Nanobody variants against an AhpD family alkylhydroperoxidase

The target is an AhpD family alkylhydroperoxidase from Actinomycetes: MATDHAHAGFDVPAGSDPLGRPVDGSLLGKFIGAAFDGCTSCQDAHLTILVQDAPTTARLVELACVGVQQAMGGLPANLTDLASSDPSSREFRLLVAAGLHEGNDVMWARCAEMAPVERRAAANTAADLLVGLMS

The starting binder is a 119-residue nanobody: QVQLVESGGGMVQPGGSLRLSCAASGFTFRGYIMSWVRRAPGKGPEWVSYIYLGGKKKLYADSVKGRFTISRDNAKNTLYLQMNSLKPEDTALYYCARQNMLDNDDLYWGQGTQVTVSS

In silico complex, binder last:
Amino acid sequence: MATDHAHAGFDVPAGSDPLGRPVDGSLLGKFIGAAFDGCTSCQDAHLTILVQDAPTTARLVELACVGVQQAMGGLPANLTDLASSDPSSREFRLLVAAGLHEGNDVMWARCAEMAPVERRAAANTAADLLVGLMS
Amino acid sequence: QVQLVESGGGMVQPGGSLRLSCAASGFTFRGYIMSWVRRAPGKGPEWVSYIYLGGKKKLYADSVKGRFTISRDNAKNTLYLQMNSLKPEDTALYYCARQNMLDNDDLYWGQGTQVTVSS
Repeated sequence: MATDHAHAGFDVPAGSDPLGRPVDGSLLGKFIGAAFDGCTSCQDAHLTILVQDAPTTARLVELACVGVQQAMGGLPANLTDLASSDPSSREFRLLVAAGLHEGNDVMWARCAEMAPVERRAAANTAADLLVGLMS
Repeated sequence: QVQLVESGGGMVQPGGSLRLSCAASGFTFRGYIMSWVRRAPGKGPEWVSYIYLGGKKKLYADSVKGRFTISRDNAKNTLYLQMNSLKPEDTALYYCARQNMLDNDDLYWGQGTQVTVSS
């Protein structure tokens, strides 16, 4: 059983919200670290906070894309195709498509327009991608 | 304070083996791609091997494939390079490096350990 042990957070570049809202890089690092360690209880605890923080959630989606670009040499089309049957959440694909086709400021704005449950779906996809790439 | 301290270098005859170690401290070791880079006398740096955070994905320069094995122990914050079938052209100063998969500008190098392959 995963006990509630501290998971040292990963170092993540904080990034910046186009509107200057703060991004919680420490929370991102802790969330990614818990996800990497496979500790679902810690991951869920961080995620509960994260989904109320739209700029920090947008940054997580960006970091997942950075990781995919670094590991694969580009973004696969299925991560931006809204009609895709890909396992990634539609919410994640909506944000990535916005960032790629309409601009980064649009992606951040759409993330802020999402309900917490929608940001949760996008964040879970981002975590799954990052963990898979980090193996 | 970030530290990477390489060890295990030395002199060895052609065909011999060495195991390099890199002790890491001051950062979350398991969260970084780790690599070995070498500088032969009079040459620029040559990438030798990369290992991803979980230790499964590994990449090697063609010149060392089949002879060198990179590994990591995330519980001990230690990176390794097992070097077999050593050749004189492997003579170099070997550096441990860390790279943040999420930040291309976040690169840090150790001081290096000398490997000398000669009769």

Numbering runs sequentially along each chain and follows no antibody scheme. The site on the target combines an N-terminal loop from H7 to P13, helical surfaces around F36 and D37 and from L63 to A71, and the C-terminal residues L133, M134 and S135. All structures here are predicted, and each effect comes from a computed assessment of the interface rather than a measurement. Each variant is compared with its parent, the best design up to that point.

We begin with Y52F/M101F/N104P. Binder Y52, in CDR2, grazes target L133, M134 and S135, while in CDR3, M101 rests on target L133 and M134, and N104 brushes target Q70. Together, the mutations are predicted to favor binding, and this variant becomes the parent. F52 now packs against target M134. F101 adds target G67 and a hydrogen bond from its backbone to target Q70, P104 stays peripheral, and binder G54 loses its backbone bond to target M134. Better nonpolar packing may contribute, but no single mutation can take the credit.

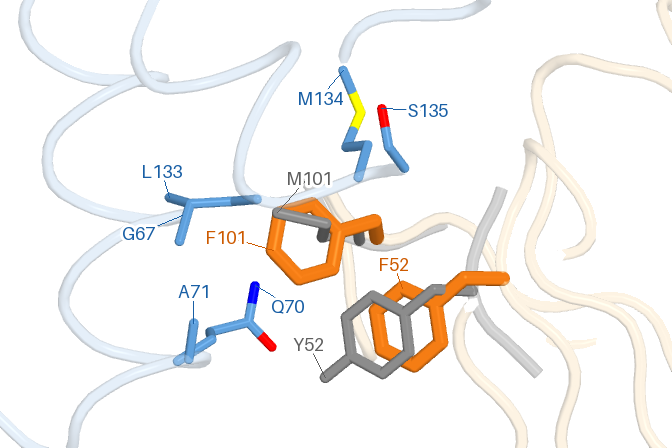
M101F and Y52F near target G67, Q70, L133 and M134, with old side chains gray, new ones orange and target residues blue. These views use one predicted model apiece and draw its polar contacts as dashes; the discussion ignores those that don't recur across predictions.

L53Q changes a CDR2 leucine that lies against target F10, F36 and M134 and shares a backbone hydrogen bond with M134. Carrying it, the binder forms a stronger predicted interaction than the parent, and the mutation is carried forward. Q53 gives up F10 but keeps the rest. Binder G54 regains its backbone bond, R30 reaches target F36, and L102 reaches target M134. A slender, flexible glutamine may let the surrounding loops settle more closely.

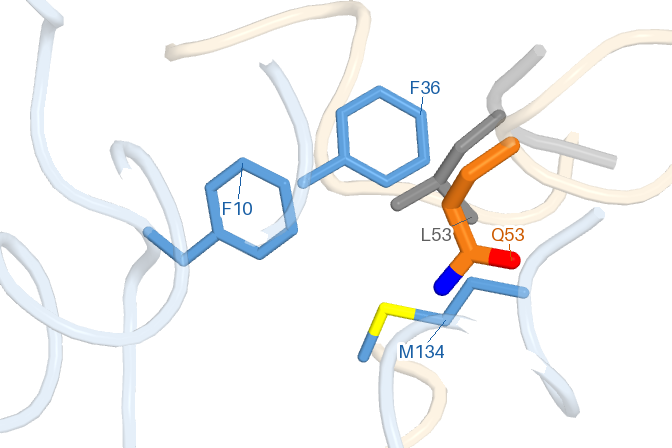
L53Q beside target F10, F36 and M134.

G54Y puts a ring on the neighboring glycine, whose contact is that backbone bond to target M134. Computationally, this variant binds comparably to the parent, which stays in place. Y54 keeps the bond, packs against target F36, V131, M134 and S135, and hydrogen-bonds to the F36 backbone. There seems to be room for a ring, though the added contacts bring no net gain.

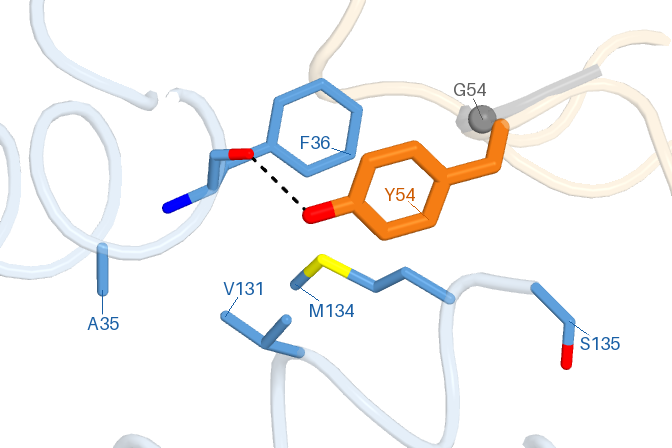
G54Y with target F36, V131, M134 and S135.

Q53W replaces the glutamine lying against target F36 and M134. In the prediction it underperforms the parent by a wide margin. No reliable pose emerges, so I can only infer that the indole is too bulky for this spot.

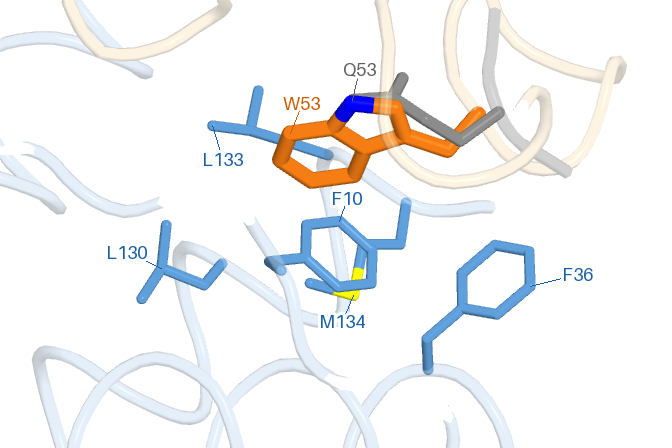
Q53W among target F10, F36, L130, L133 and M134.

R30I/G54P/L102A alters all three CDRs. Binder R30, in CDR1, forms a salt bridge with target D37, hydrogen-bonds to the target A8 backbone and lies across target F10 and F36. Binder G54 bonds to target M134, and L102 touches target L63 and M134. The set leaves the modelled hold far looser, with no dependable placement. A lost charge, a constrained backbone and reduced nonpolar contact are all possible causes.

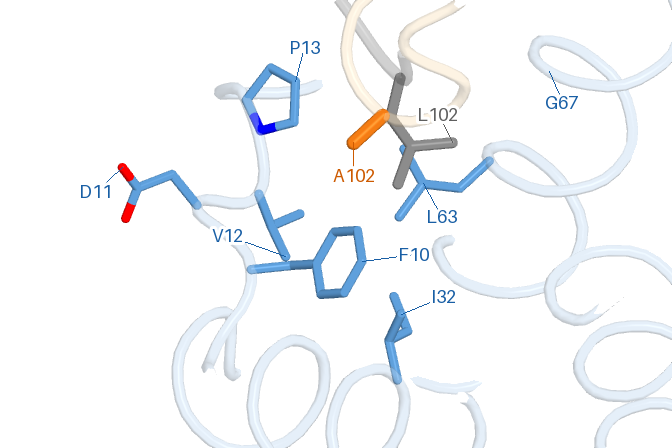
L102A with target V12, P13, I32, L63 and G67.

R30S/N100R/L102E changes the same arginine and leucine, along with binder N100, which hydrogen-bonds to the target D11 backbone. The computed verdict is that binding is strongly destabilized, and the pose is uncertain. Besides removing the salt bridge, the set puts a carboxylate where leucine met a nonpolar surface, but these effects cannot be separated.

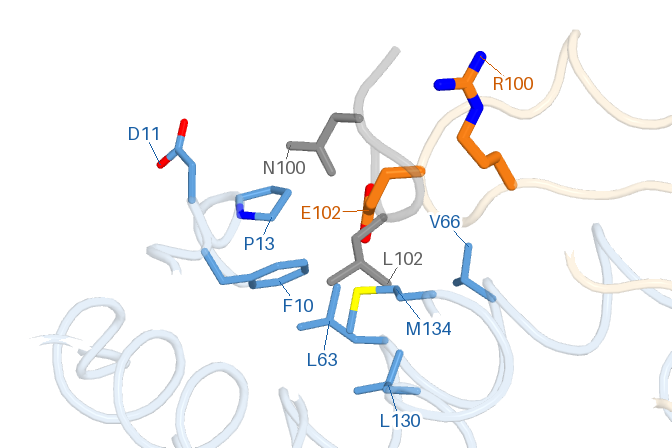
L102E and N100R near target F10, D11, L63 and M134.

R30W changes only the arginine that pairs with target D37 and covers target F10 and F36. Applied to the parent, it is predicted to disfavor binding heavily, and no convincing complex forms. An aromatic ring might seem suited to two phenylalanines, but it apparently cannot replace the charge and hydrogen bonding of a guanidinium group.

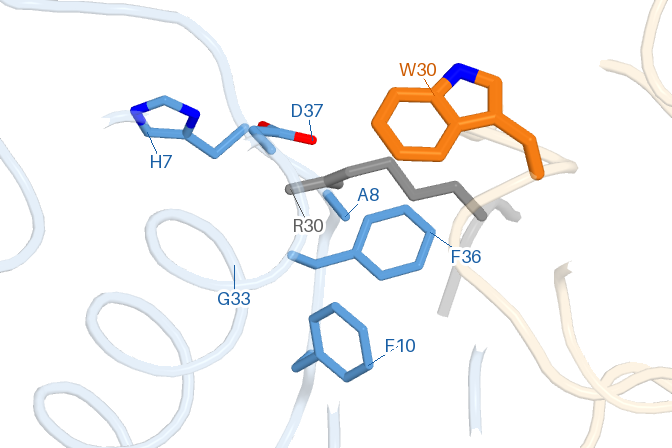
R30W with target A8, F10, F36 and D37.

Q53V returns to the glutamine on target F36 and M134. With valine there, the predicted interaction is far weaker than the parent's. V53 keeps those contacts and the backbone bond, and also touches target F10. However, binder T28, R30 and L102 lose their packing on target A8, F36 and M134, respectively. A short, beta-branched residue may seat the loops differently, although the contacts hardly explain so large a drop.

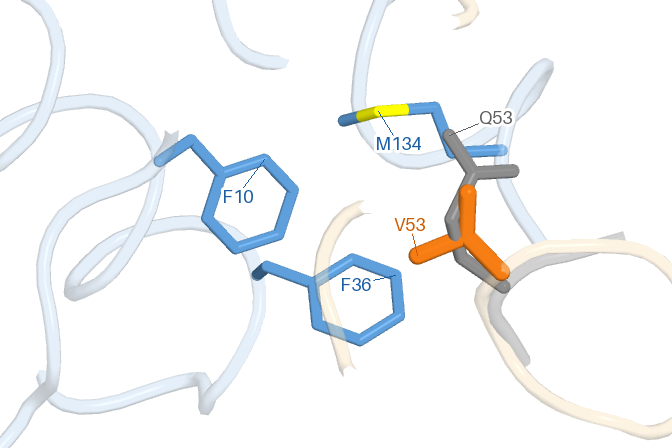
Q53V beside target F10, F36 and M134.

L102K replaces the CDR3 leucine that touches target L63 and M134. By computation, the variant binds far less favorably than the parent and has no well-defined pose. The likely cost is placing a charge against a hydrophobic patch.

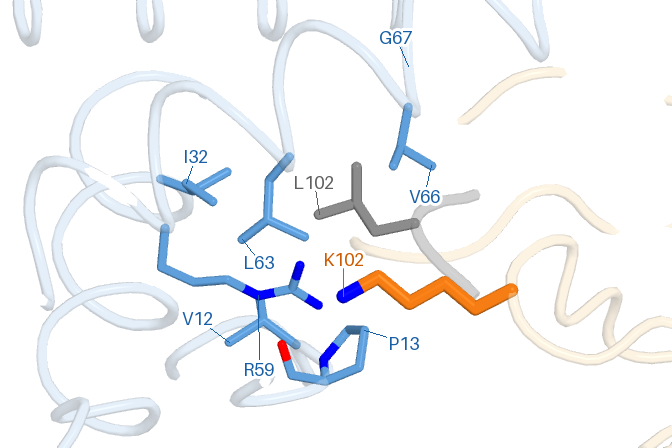
L102K, superimposed on the parent's pose, with target V12, P13, I32, R59 and L63.

R30T puts a small polar residue in place of the arginine that reaches target A8 and D37. Its predicted binding falls far short of the parent's, and its contacts cannot be trusted. Threonine can form hydrogen bonds, but it is uncharged and probably too short to span these partners.

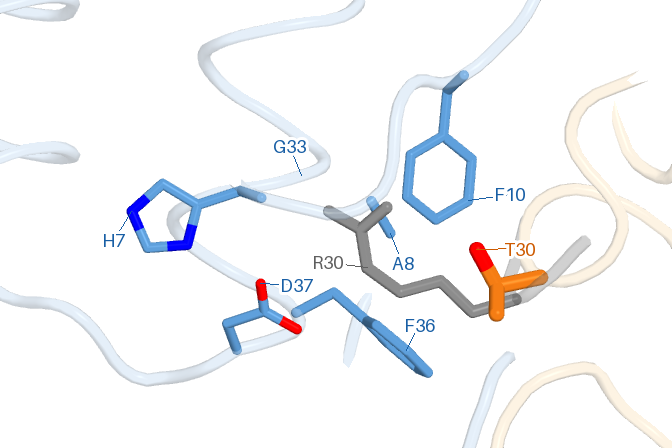
R30T near target A8, F10, F36 and D37.

R30I/Q53V/K57N changes the arginine at target D37, the glutamine at target F36 and M134, and a CDR2 lysine that skims target A71 and S135. It leaves the predicted grip much looser, with the binding geometry unresolved. Q53V is very costly alone and the salt bridge partner is gone too, so we learn little about K57N.

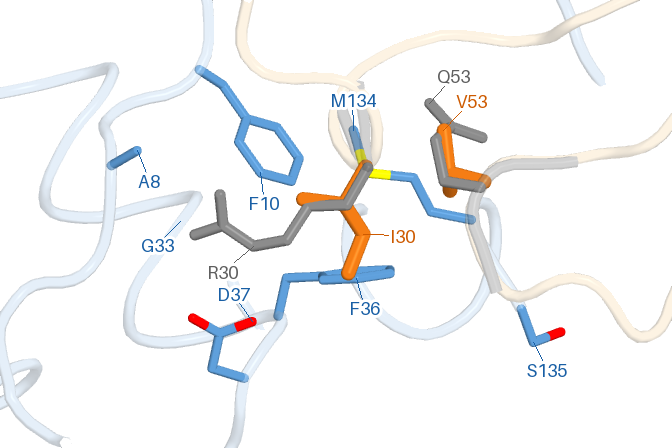
R30I and Q53V, superimposed on the parent's pose, with target F10, F36, D37 and M134.

R30F offers a phenyl ring where arginine lies over target F10 and F36 and pairs with target D37. The model finds it strongly destabilizing for binding and gives no credible pose. As with tryptophan, nonpolar contact alone seems insufficient.

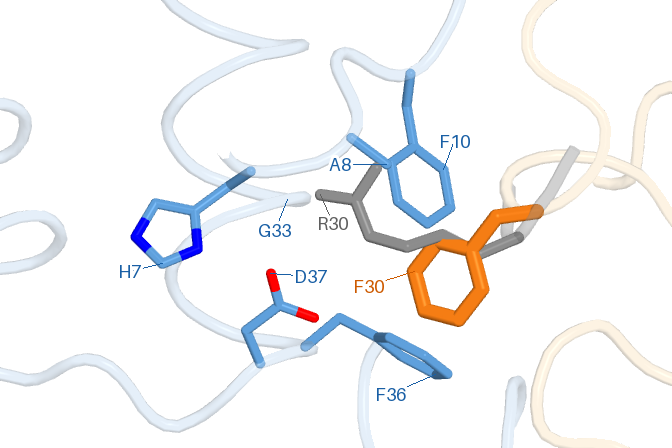
R30F alongside target A8, F10, F36 and D37.

R30S tests serine alone at this position facing target D37. It is predicted to disfavor binding sharply, again without a settled pose. This mutation could therefore account for the result of R30S/N100R/L102E by itself, which leaves the effect of N100R unknown.

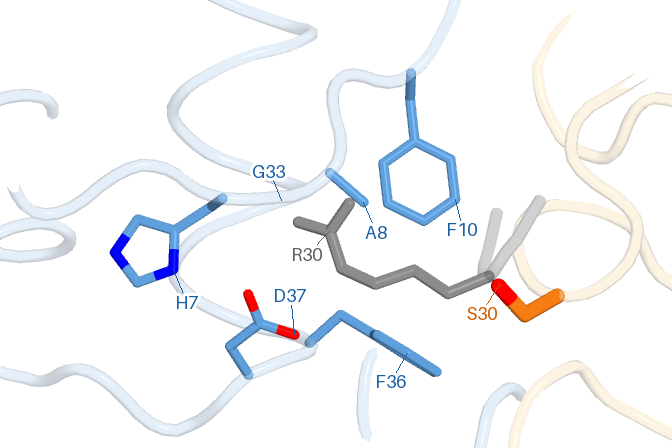
R30S with target A8, F10, G33, F36 and D37.

G31S adds a side chain to a CDR1 glycine that only grazes target F10. The resulting interaction is predicted to be weaker than the parent's. S31 does pack against F10, and binder T28 gains a hydrogen bond to target D11, but T28 comes away from target A8 and binder N100 loses its bond to the D11 backbone. Even a small side chain may shift how the target's N-terminal loop lies against the binder.

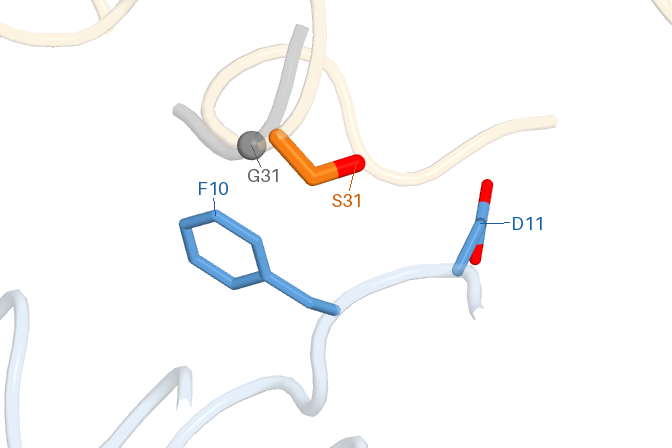
G31S beside target F10 and D11.

F101M restores the starting methionine where the parent's ring contacts target G67, Q70, A71, L133 and M134. Computationally, this variant binds more favorably than the parent and replaces it. M101 keeps G67, L133 and M134, while binder F52 and L102 come off target M134. Contacts are lost, so they do not explain the gain, though a flexible thioether may fit with less strain. The benefit of the first variant then probably came from Y52F, N104P or both, but neither is tested alone.

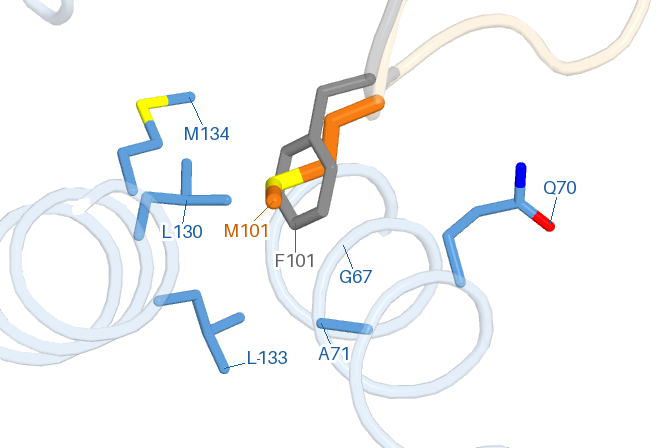
F101M with target G67, Q70, A71, L133 and M134.

The best design overall carries Y52F/L53Q/N104P and is predicted to bind far better than the start, with a confidently modelled interface: QVQLVESGGGMVQPGGSLRLSCAASGFTFRGYIMSWVRRAPGKGPEWVSYIFQGGKKKLYADSVKGRFTISRDNAKNTLYLQMNSLKPEDTALYYCARQNMLDPDDLYWGQGTQVTVSS

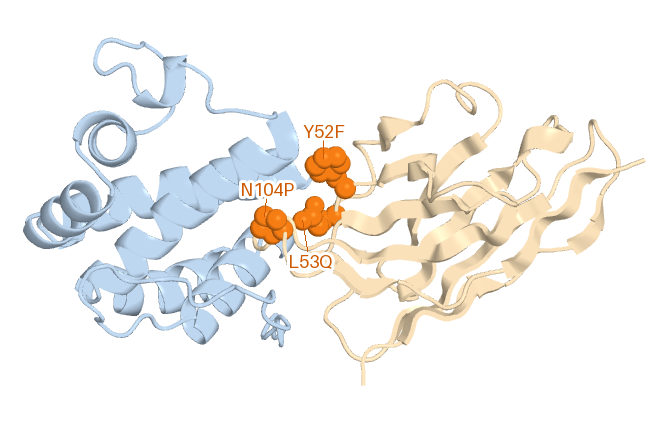
The final complex, with the target pale blue, the binder pale orange and the side chains of Y52F, L53Q and N104P as orange spheres.

Against this target, the predictions favor arginine at binder position 30, where one side chain engages target D37, the A8 backbone, F10 and F36. Aromatic and small polar replacements all fare much worse. Binder T28, Y32, N100 and D103 hold the target's N-terminal loop, and glycine is preferred to serine at 31. In CDR2, the backbones of Q53, G54, K56 and K57 hydrogen-bond to the backbone of target M134 and S135. Position 53 does best with glutamine, ahead of leucine and far ahead of bulky tryptophan or beta-branched valine, while tyrosine at 54 brings no advantage.

In CDR3, the predictions favor flexible nonpolar side chains: methionine over phenylalanine at 101, against target G67, L133 and M134, and leucine at 102, against target L63, where lysine is best avoided. Binder F52 and P104, which end up on target A71 and Q70, are worth keeping together. Added contact alone is a poor guide, since the extra packing of S31, Y54 and F101 brings no predicted gain over the residues in the final design.